# Reading a minibinder's interface with a thioesterase

Our target was a thioesterase family protein from Bacteroidota: MNKFQLKIKPKASDFDAMDHINNVVYLQWVQDVAEAHWKHISGENDDQINLWVALRHEIDYKKEIKPDEKIVAETWVNSMEGVRSERMTRIFNPETDQTKAEARTFWCLLDAKSKRPKRIPEEMKRRYGTI

We started from this 68-residue minibinder: MAKLKEVEFEVDIDFSDNIEAFRKVLKEALKLAKKEGKLSDRISRIGIYPEGDYIFVELNGYRFKFKR

Backbone model:
């Protein structure tokens, strides 16, 4: 499995009035790191022929993120079958190794022109390290 | 896992942007849950998924239903 990390700097606007990160912000981070991982493994024309759409997000919140805490989003594709992938994401403090949230996201690969689901190519599975 | 409660809300949401649609329904579910006092403390788990003509948002023991 090829793991990918993205450093996250929480903004002041990401916190609510009680100094808690808004739950929607975690969803945005999960989507950001998935997109960054795709860009890392994809070639220049891959975005013109491939489109990933989310089918399901599941997020478990473990510990609160404090202001000024360092945060990393780590993601990997756990499995790829047919037209669907299962992506895992861990949001954690790299200084303490304390997990703040864990996510599981299911994605569907579409043909960018027809918008129909298409089978995930084996080369793409190799780039993500699922084979 | 806590037992899910289903609370039906009808919201007209444009799903031409899959990512933004998920964010919008999560925001709406959080607002509704707070307004109705269903989430007095921290949310420990969320789930967001389309099913049929709807998108569902799960917040702990509550399930919100939005029309696609």
């Amino acid at each position: 499995m090829n793991k990918f990390q993205l450093k996250i700097k929480p903004k002041a606007s990401d916190f609510d009035a009680m100094d808690h990160i808004n739950n929607v912000v975690y969803l945005q981070w999960v989507q950001d790191v998935a997109e960054a991982h795709w860009k890392h493994i994809s070639g220049e024309n891959d975005d013109q022929i491939n489109l990933w759409v989310a089918l399901r997000h599941e997020i478990d919140y473990k510990k609160e993120i404090k202001p000024d805490e360092k945060i990393v989003a780590e993601t990997w594709v756990n499995s790829m079958e047919g037209v669907r992938s299962e992506r895992m994401t861990r949001i954690f403090n790299p200084e303490t190794d304390q997990t703040k949230a864990e996510a599981r996201t299911f994605w569907c690969l579409l043909d960018a022109k027809s918008k129909r689901p298409k089978r995930i190519p084996e080369e793409m599975k190799r780039r993500y390290g699922t084979i | 896992m806590a037992k899910l409660k289903e609370v039906e809300f009808e919201v007209d949401i444009d799903f031409s942007d899959n990512i933004e649609a998920f964010r919008k329904v999560l925001k709406e579910a959080l607002k509704l849950a707070k307004k109705e006092g269903k989430l007095s403390d921290r949310i420990s788990r969320i789930g967001i998924y389309p099913e049929g003509d709807y998108i569902f948002v799960e917040l702990n023991g509550y399930r919100f239903k939005f029309k696609r």

Every structure and outcome here was computed, so treat them as plausible but untested predictions.

The site had two parts. The target's strand from Ala54 to Lys62 paired with the binder's second strand and the loop before it. Alongside, the target's helical residues Asn23, Val24, Leu27, Gln28 and Gln31 lay mainly against the binder's first helix.

Each trial altered the baseline, meaning the best design so far. Throughout, mutated residues belong to the binder, and the partners they touch belong to the target.

## Isoleucine 43 to phenylalanine, arginine 45 to tyrosine

In the loop, Ile43 rested against Asn23 and Tyr61. On the strand, Arg45 formed salt bridges with Glu58 and Asp60. The predicted effect of making both aromatic was strongly negative. No reliable binding arrangement emerged, so we could not separate possible crowding from the loss of charge.

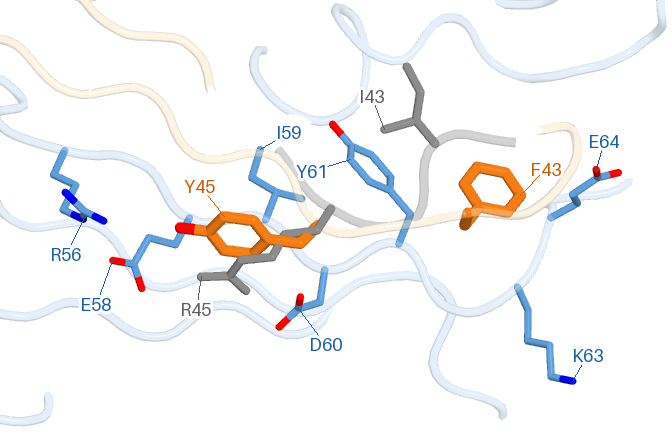
Isoleucine 43 to phenylalanine and arginine 45 to tyrosine near the target's Glu58, Asp60 and Tyr61, with old side chains gray, new ones orange and target residues blue. The close-ups each come from a single predicted structure, whose polar contacts are dashed; the description keeps to bonds found in a majority of the models.

## Isoleucine 46 to leucine, tyrosine 49 to glutamine

Both positions lay on the pairing strand. Ile46 shared a backbone hydrogen bond with Ile59 and touched Ile59 and Tyr61, while Tyr49 leaned on Arg56. Predicted binding after these mutations improved, and the pair entered the baseline.

Leu46 kept the old contacts, and Gln49 added a hydrogen bond to Arg56. The binder's own Glu58 also gained a salt bridge to that arginine, although its Asn18 lost hold of Val53 and Ala54. Better polar partners for Arg56 may have helped, but neither mutation was tested alone.

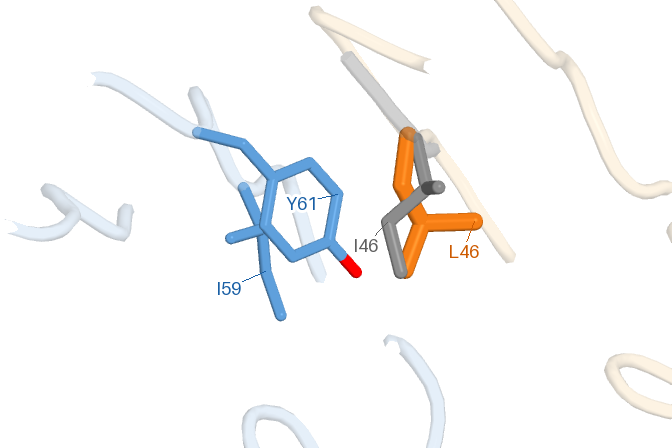
Isoleucine 46 to leucine beside the target's Ile59 and Tyr61.

## Phenylalanine 22 to leucine, isoleucine 48 to serine

Phe22 on the helix and Ile48 on the strand both pressed against His57, with which Ile48 also shared a backbone hydrogen bond. Carrying both mutations, the binder was predicted to interact far more weakly than the baseline. The model could not place it with confidence. Shrinking both side chains may have left too little nonpolar surface around His57.

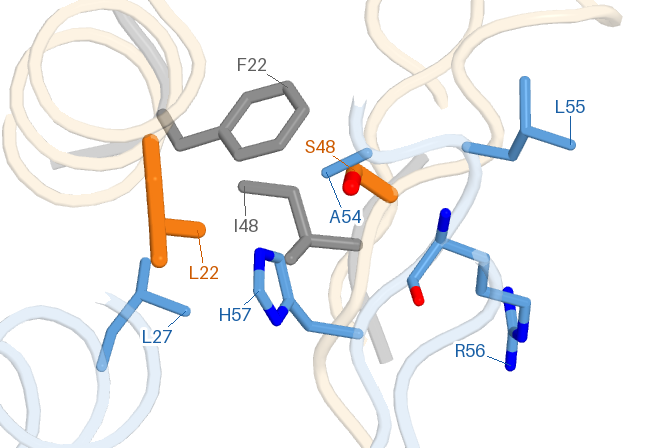
Phenylalanine 22 to leucine and isoleucine 48 to serine near the target's Leu27 and His57, with the variant overlaid on the earlier design's pose.

## Phenylalanine 22 to asparagine, isoleucine 48 to threonine

Here the same two neighbours of His57 both became polar. The computed effect on binding was sharply negative, again without a dependable placement. Threonine retained isoleucine's branching, but the pair probably made a poor substitute for a hydrophobic patch.

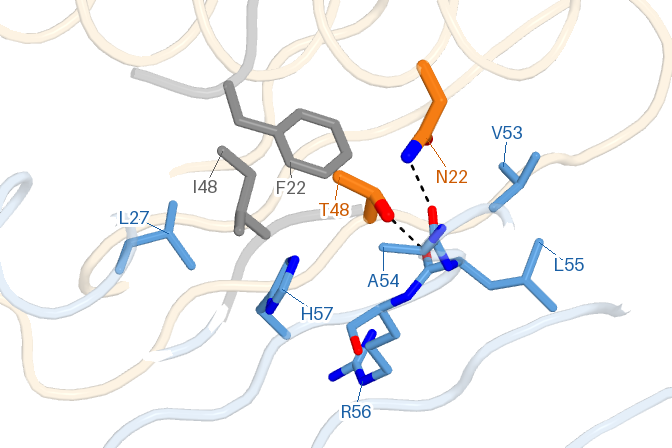
Phenylalanine 22 to asparagine and isoleucine 48 to threonine near the target's Leu27, Ala54 and His57.

## Isoleucine 19 to leucine

On the helix, Ile19 nestled against Leu27 and Gln31. Modelled binding after the mutation was reduced. Leu19 kept both partners, and the binder's Asn18 even regained a hydrogen bond to the backbone of Ala54, so the contacts did not explain the decline.

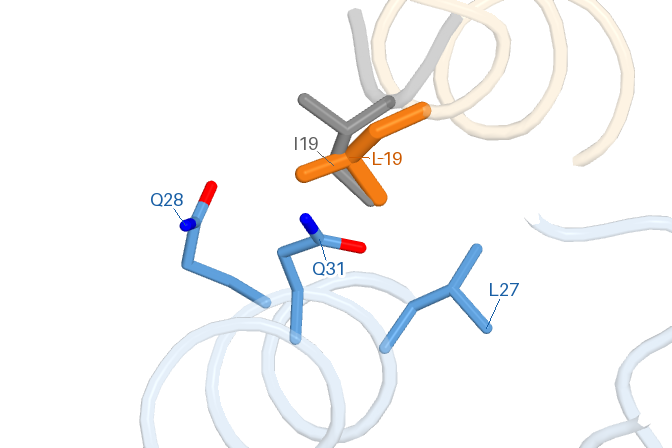
Isoleucine 19 to leucine beside the target's Leu27, Gln28 and Gln31.

## Serine 44 to lysine

Ser44, in the loop, made a backbone hydrogen bond with Tyr61. Carrying lysine there, the binder was expected to bind more strongly than the baseline, and this mutation was carried forward. Lys44 made the same bond and nothing new. Its charge might have suited the target's nearby acidic residues, but no contact demonstrated that.

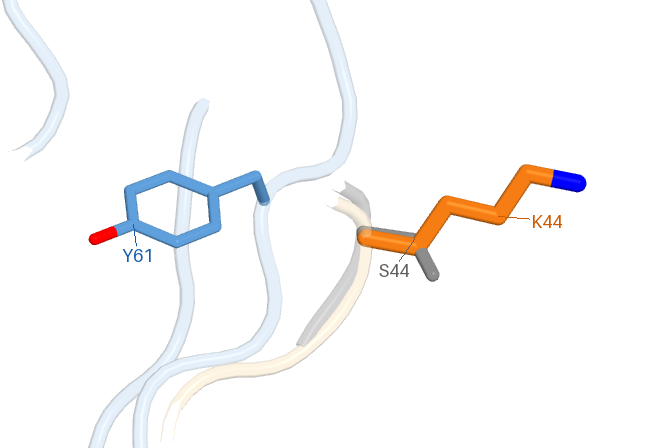
Serine 44 to lysine beside the target's Tyr61.

## Glutamine 49 to arginine

Gln49 lay against Arg56 and hydrogen-bonded to it. The predicted effect of arginine here was strongly negative. Arg49 still touched Arg56, but the hydrogen bond disappeared, as did the salt bridge from the binder's Glu58. With two positive charges now close together, repulsion was the likely cause.

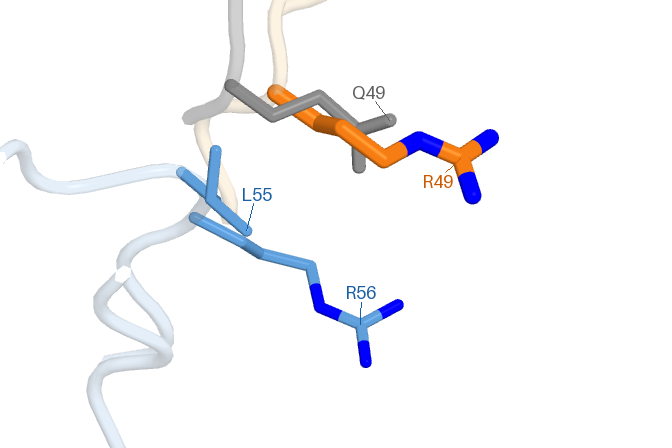
Glutamine 49 to arginine beside the target's Leu55 and Arg56.

## Arginine 23 to lysine, leucine 26 to phenylalanine

These two helix residues both touched Val24. Computed binding after the mutations improved, and both joined the baseline.

Lys23 stayed on Val24 and hydrogen-bonded to Gln28, while Phe26 reached Asn23 as well as Val24. The binder's Leu46 lost contact with Tyr61. A broad ring and a flexible polar chain plausibly fitted the target's helix better, though the credit belonged to the pair.

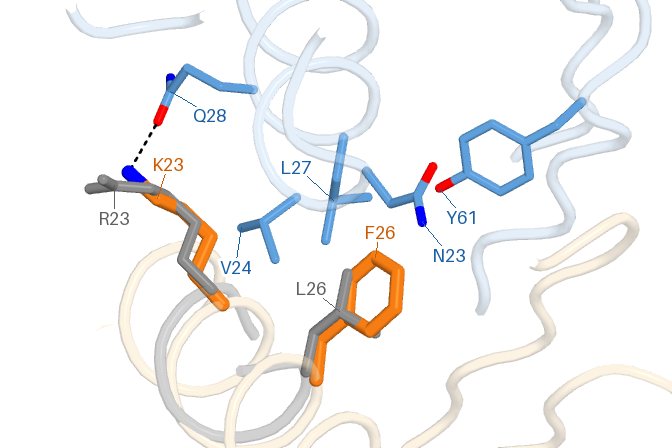
Arginine 23 to lysine and leucine 26 to phenylalanine against the target's Asn23, Val24 and Gln28.

## Isoleucine 43 to valine

Ile43 still sat against Asn23 and Tyr61. Carrying valine, the binder roughly matched the baseline in predicted binding, and we kept isoleucine. Val43 reached both partners, suggesting that the extra carbon contributed little.

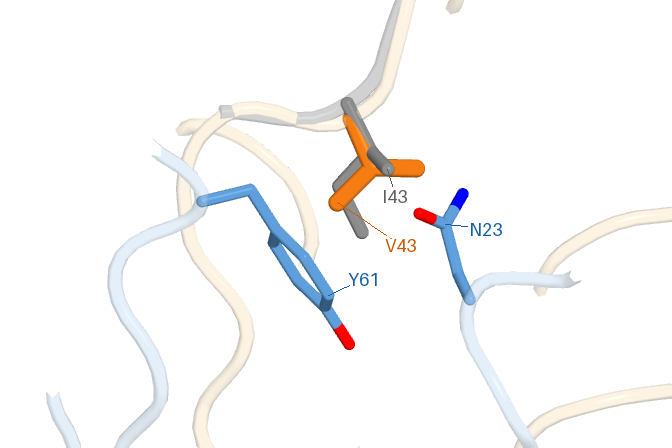
Isoleucine 43 to valine beside the target's Asn23 and Tyr61.

## Isoleucine 19 to lysine, glutamate 58 to glutamine

Ile19 touched Leu27 and Gln31, while the binder's Glu58, on its third strand, by now only grazed Arg56. The modelled effect of the pair was negative.

Lys19 kept Gln31 and found a salt bridge with Glu35, but left Leu27. Gln58 remained peripheral, and among other shifts the binder's Ile48 lost its packing on His57. Perhaps the new bridge could not repay the lost packing, though removing a negative charge near Arg56 could also have mattered.

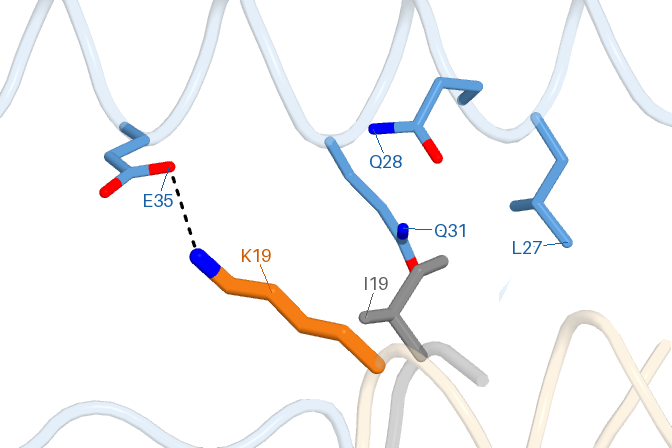
Isoleucine 19 to lysine among the target's Leu27, Gln31 and Glu35.

## Phenylalanine 22 to histidine

Phe22 now lay against Ala54 and His57. Predicted binding after this mutation fell steeply. His22 kept both partners, but the binder's Ile48 no longer packed on His57, nor its Arg42 on Glu64. A more polar ring probably suited this patch poorly.

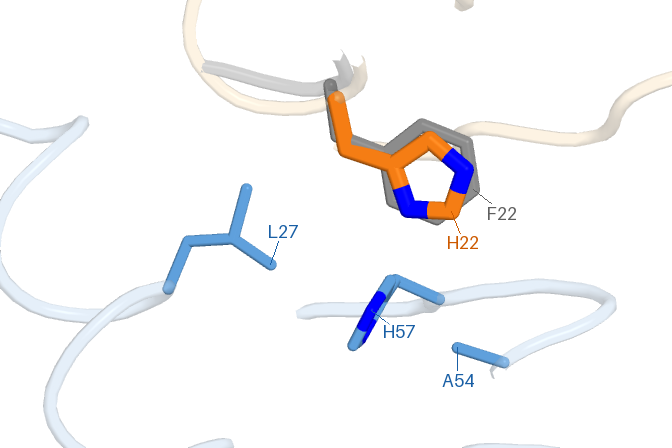
Phenylalanine 22 to histidine near the target's Leu27, Ala54 and His57.

## Glycine 47 to isoleucine

On the pairing strand, Gly47 only brushed Arg56, His57 and Glu58. Carrying isoleucine, the binder was predicted to bind about as well as the baseline, which stayed unchanged. Ile47 did settle against Arg56 and Glu58, but a nonpolar group may have had little to gain between charged side chains.

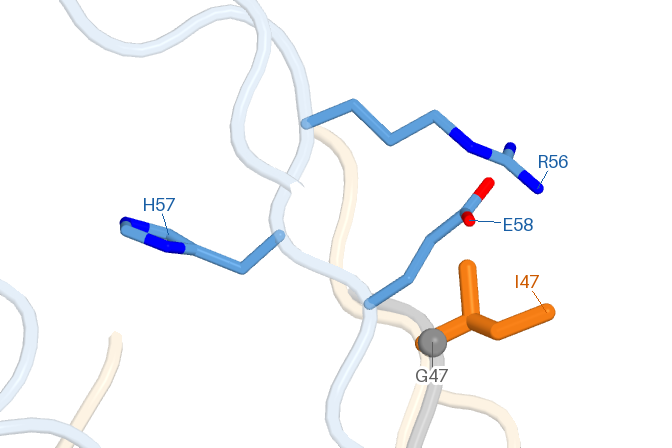
Glycine 47 to isoleucine beside the target's Arg56, His57 and Glu58.

## Lysine 23 to alanine, arginine 45 to tyrosine

Lys23 touched Val24 and hydrogen-bonded to Gln28. Arg45 bridged to Glu58 and Asp60, while sitting near the like-charged Arg56. The computed effect of these mutations was strongly negative.

Ala23 hardly reached Val24 or Leu27. Tyr45 gave up the salt bridges, instead hydrogen-bonding to Arg56 and lying against Glu58. Either the loosened helix contact or the lost bridges could have been responsible.

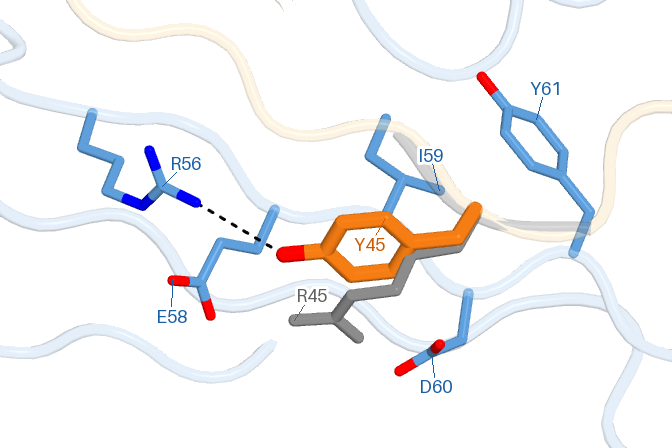
Arginine 45 to tyrosine near the target's Arg56, Glu58 and Asp60.

## Isoleucine 48 to phenylalanine

Ile48 met His57 through both packing and a backbone hydrogen bond. Modelled binding after the mutation was greatly reduced. Yet Phe48 kept those contacts and added Leu27, and the binder's Asn18 and Lys23 gained contacts too. The ring may have strained the fit, but the contacts themselves did not account for the loss.

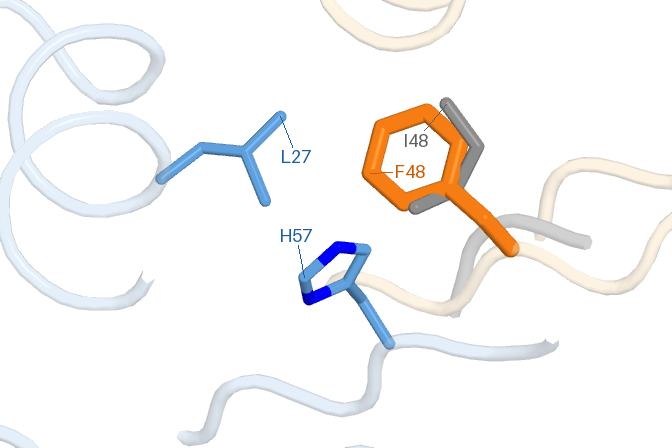
Isoleucine 48 to phenylalanine beside the target's Leu27 and His57.

## Lysine 27 to histidine

On the helix, Lys27 lay against Val24. Carrying histidine, the binder was expected to bind more weakly than the baseline. His27 scarcely reached the valine, while the binder's Leu46 regained Tyr61 and its Arg42 lost packing on Glu64. Lysine's long carbon chain probably covered Val24 better.

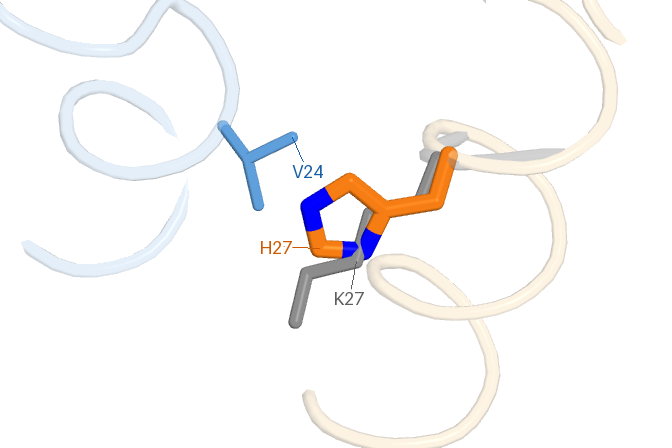
Lysine 27 to histidine beside the target's Val24.

## Phenylalanine 26 to asparagine, lysine 44 to alanine

Phe26 covered Asn23 and Val24, and Lys44 shared a backbone hydrogen bond with Tyr61. The predicted effect of the two mutations was sharply negative. Asn26 hydrogen-bonded to Asn23 but gave up the packing, while Ala44 preserved the backbone bond. Uncovering Val24 was a plausible cost, although lysine had earlier helped on its own and its removal may also have counted.

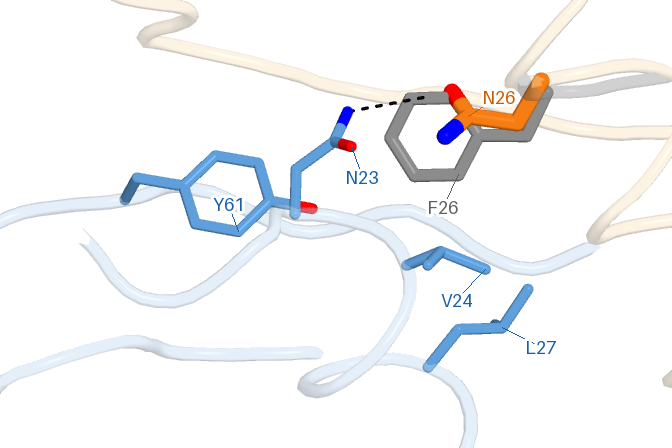
Phenylalanine 26 to asparagine near the target's Asn23, Val24 and Leu27.

## Phenylalanine 22 to leucine, arginine 45 to tyrosine

Phe22 rested on Ala54 and His57, and Arg45 bridged to Glu58 and Asp60, close to Arg56. Computed binding after these mutations was essentially unchanged, so the baseline stood.

Leu22 only skimmed Leu27 and His57, while Tyr45 again hydrogen-bonded to Arg56 and touched Glu58. Relief from repulsion may have offset the lost contacts. Each mutation had appeared in heavy predicted losses before, so this result cast suspicion on their earlier companions at binder positions 23, 43 and 48, without proving them responsible.

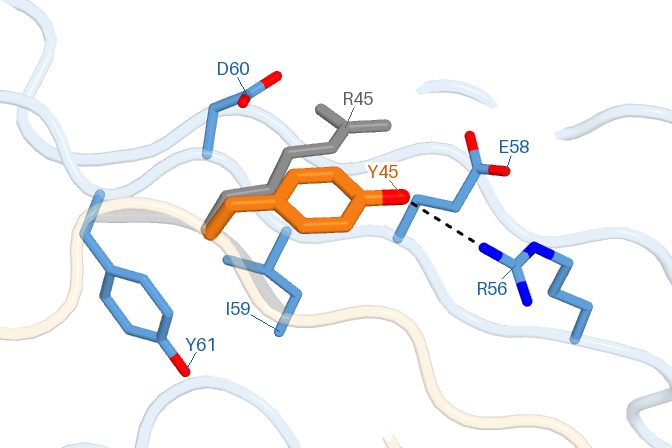
Arginine 45 to tyrosine alongside the target's Arg56, Glu58 and Asp60.

## What this target wants

The best design carried Lys23, Phe26, Lys44, Leu46 and Gln49. It was predicted to bind far better than the starting design, with a confidently modelled interface.

Its sequence was: MAKLKEVEFEVDIDFSDNIEAFKKVFKEALKLAKKEGKLSDRIKRLGIQPEGDYIFVELNGYRFKFKR

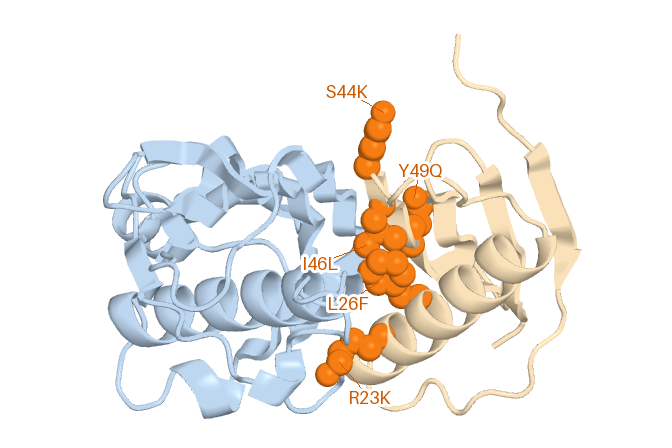
The whole final complex, with the target pale blue, the binder pale orange and side chains that differ from the start as orange spheres.

Along the strand, the predictions favored backbone pairing of binder positions 44, 46 and 48 with the target's Tyr61, Ile59 and His57. They favored lysine over serine at 44, an aliphatic side chain at 46, and isoleucine at 48, where both a ring and the pairs containing small polar residues fared badly. Position 43 accepted isoleucine or valine, and added bulk at 47 brought no gain.

On the binder's helix, they favored isoleucine at 19 against the target's Leu27, a nonpolar residue at 22 near His57, and phenylalanine at 26 over Asn23 and Val24. Long side chains suited 23 and 27, where lysines reached the target's Val24 and, from 23, Gln28. Polar replacements at 22 and designs that shortened 23, 26 or 27 were disfavored.

Finally, the predictions favored a neutral hydrogen-bonding residue at binder position 49, facing the target's Arg56, and argued against a positive charge there. The binder's Arg42 and Arg45 paired with the target's acidic Glu64, Glu58 and Asp60, though Arg45 was replaceable in one combination. Extra contacts alone did not reliably improve predicted binding.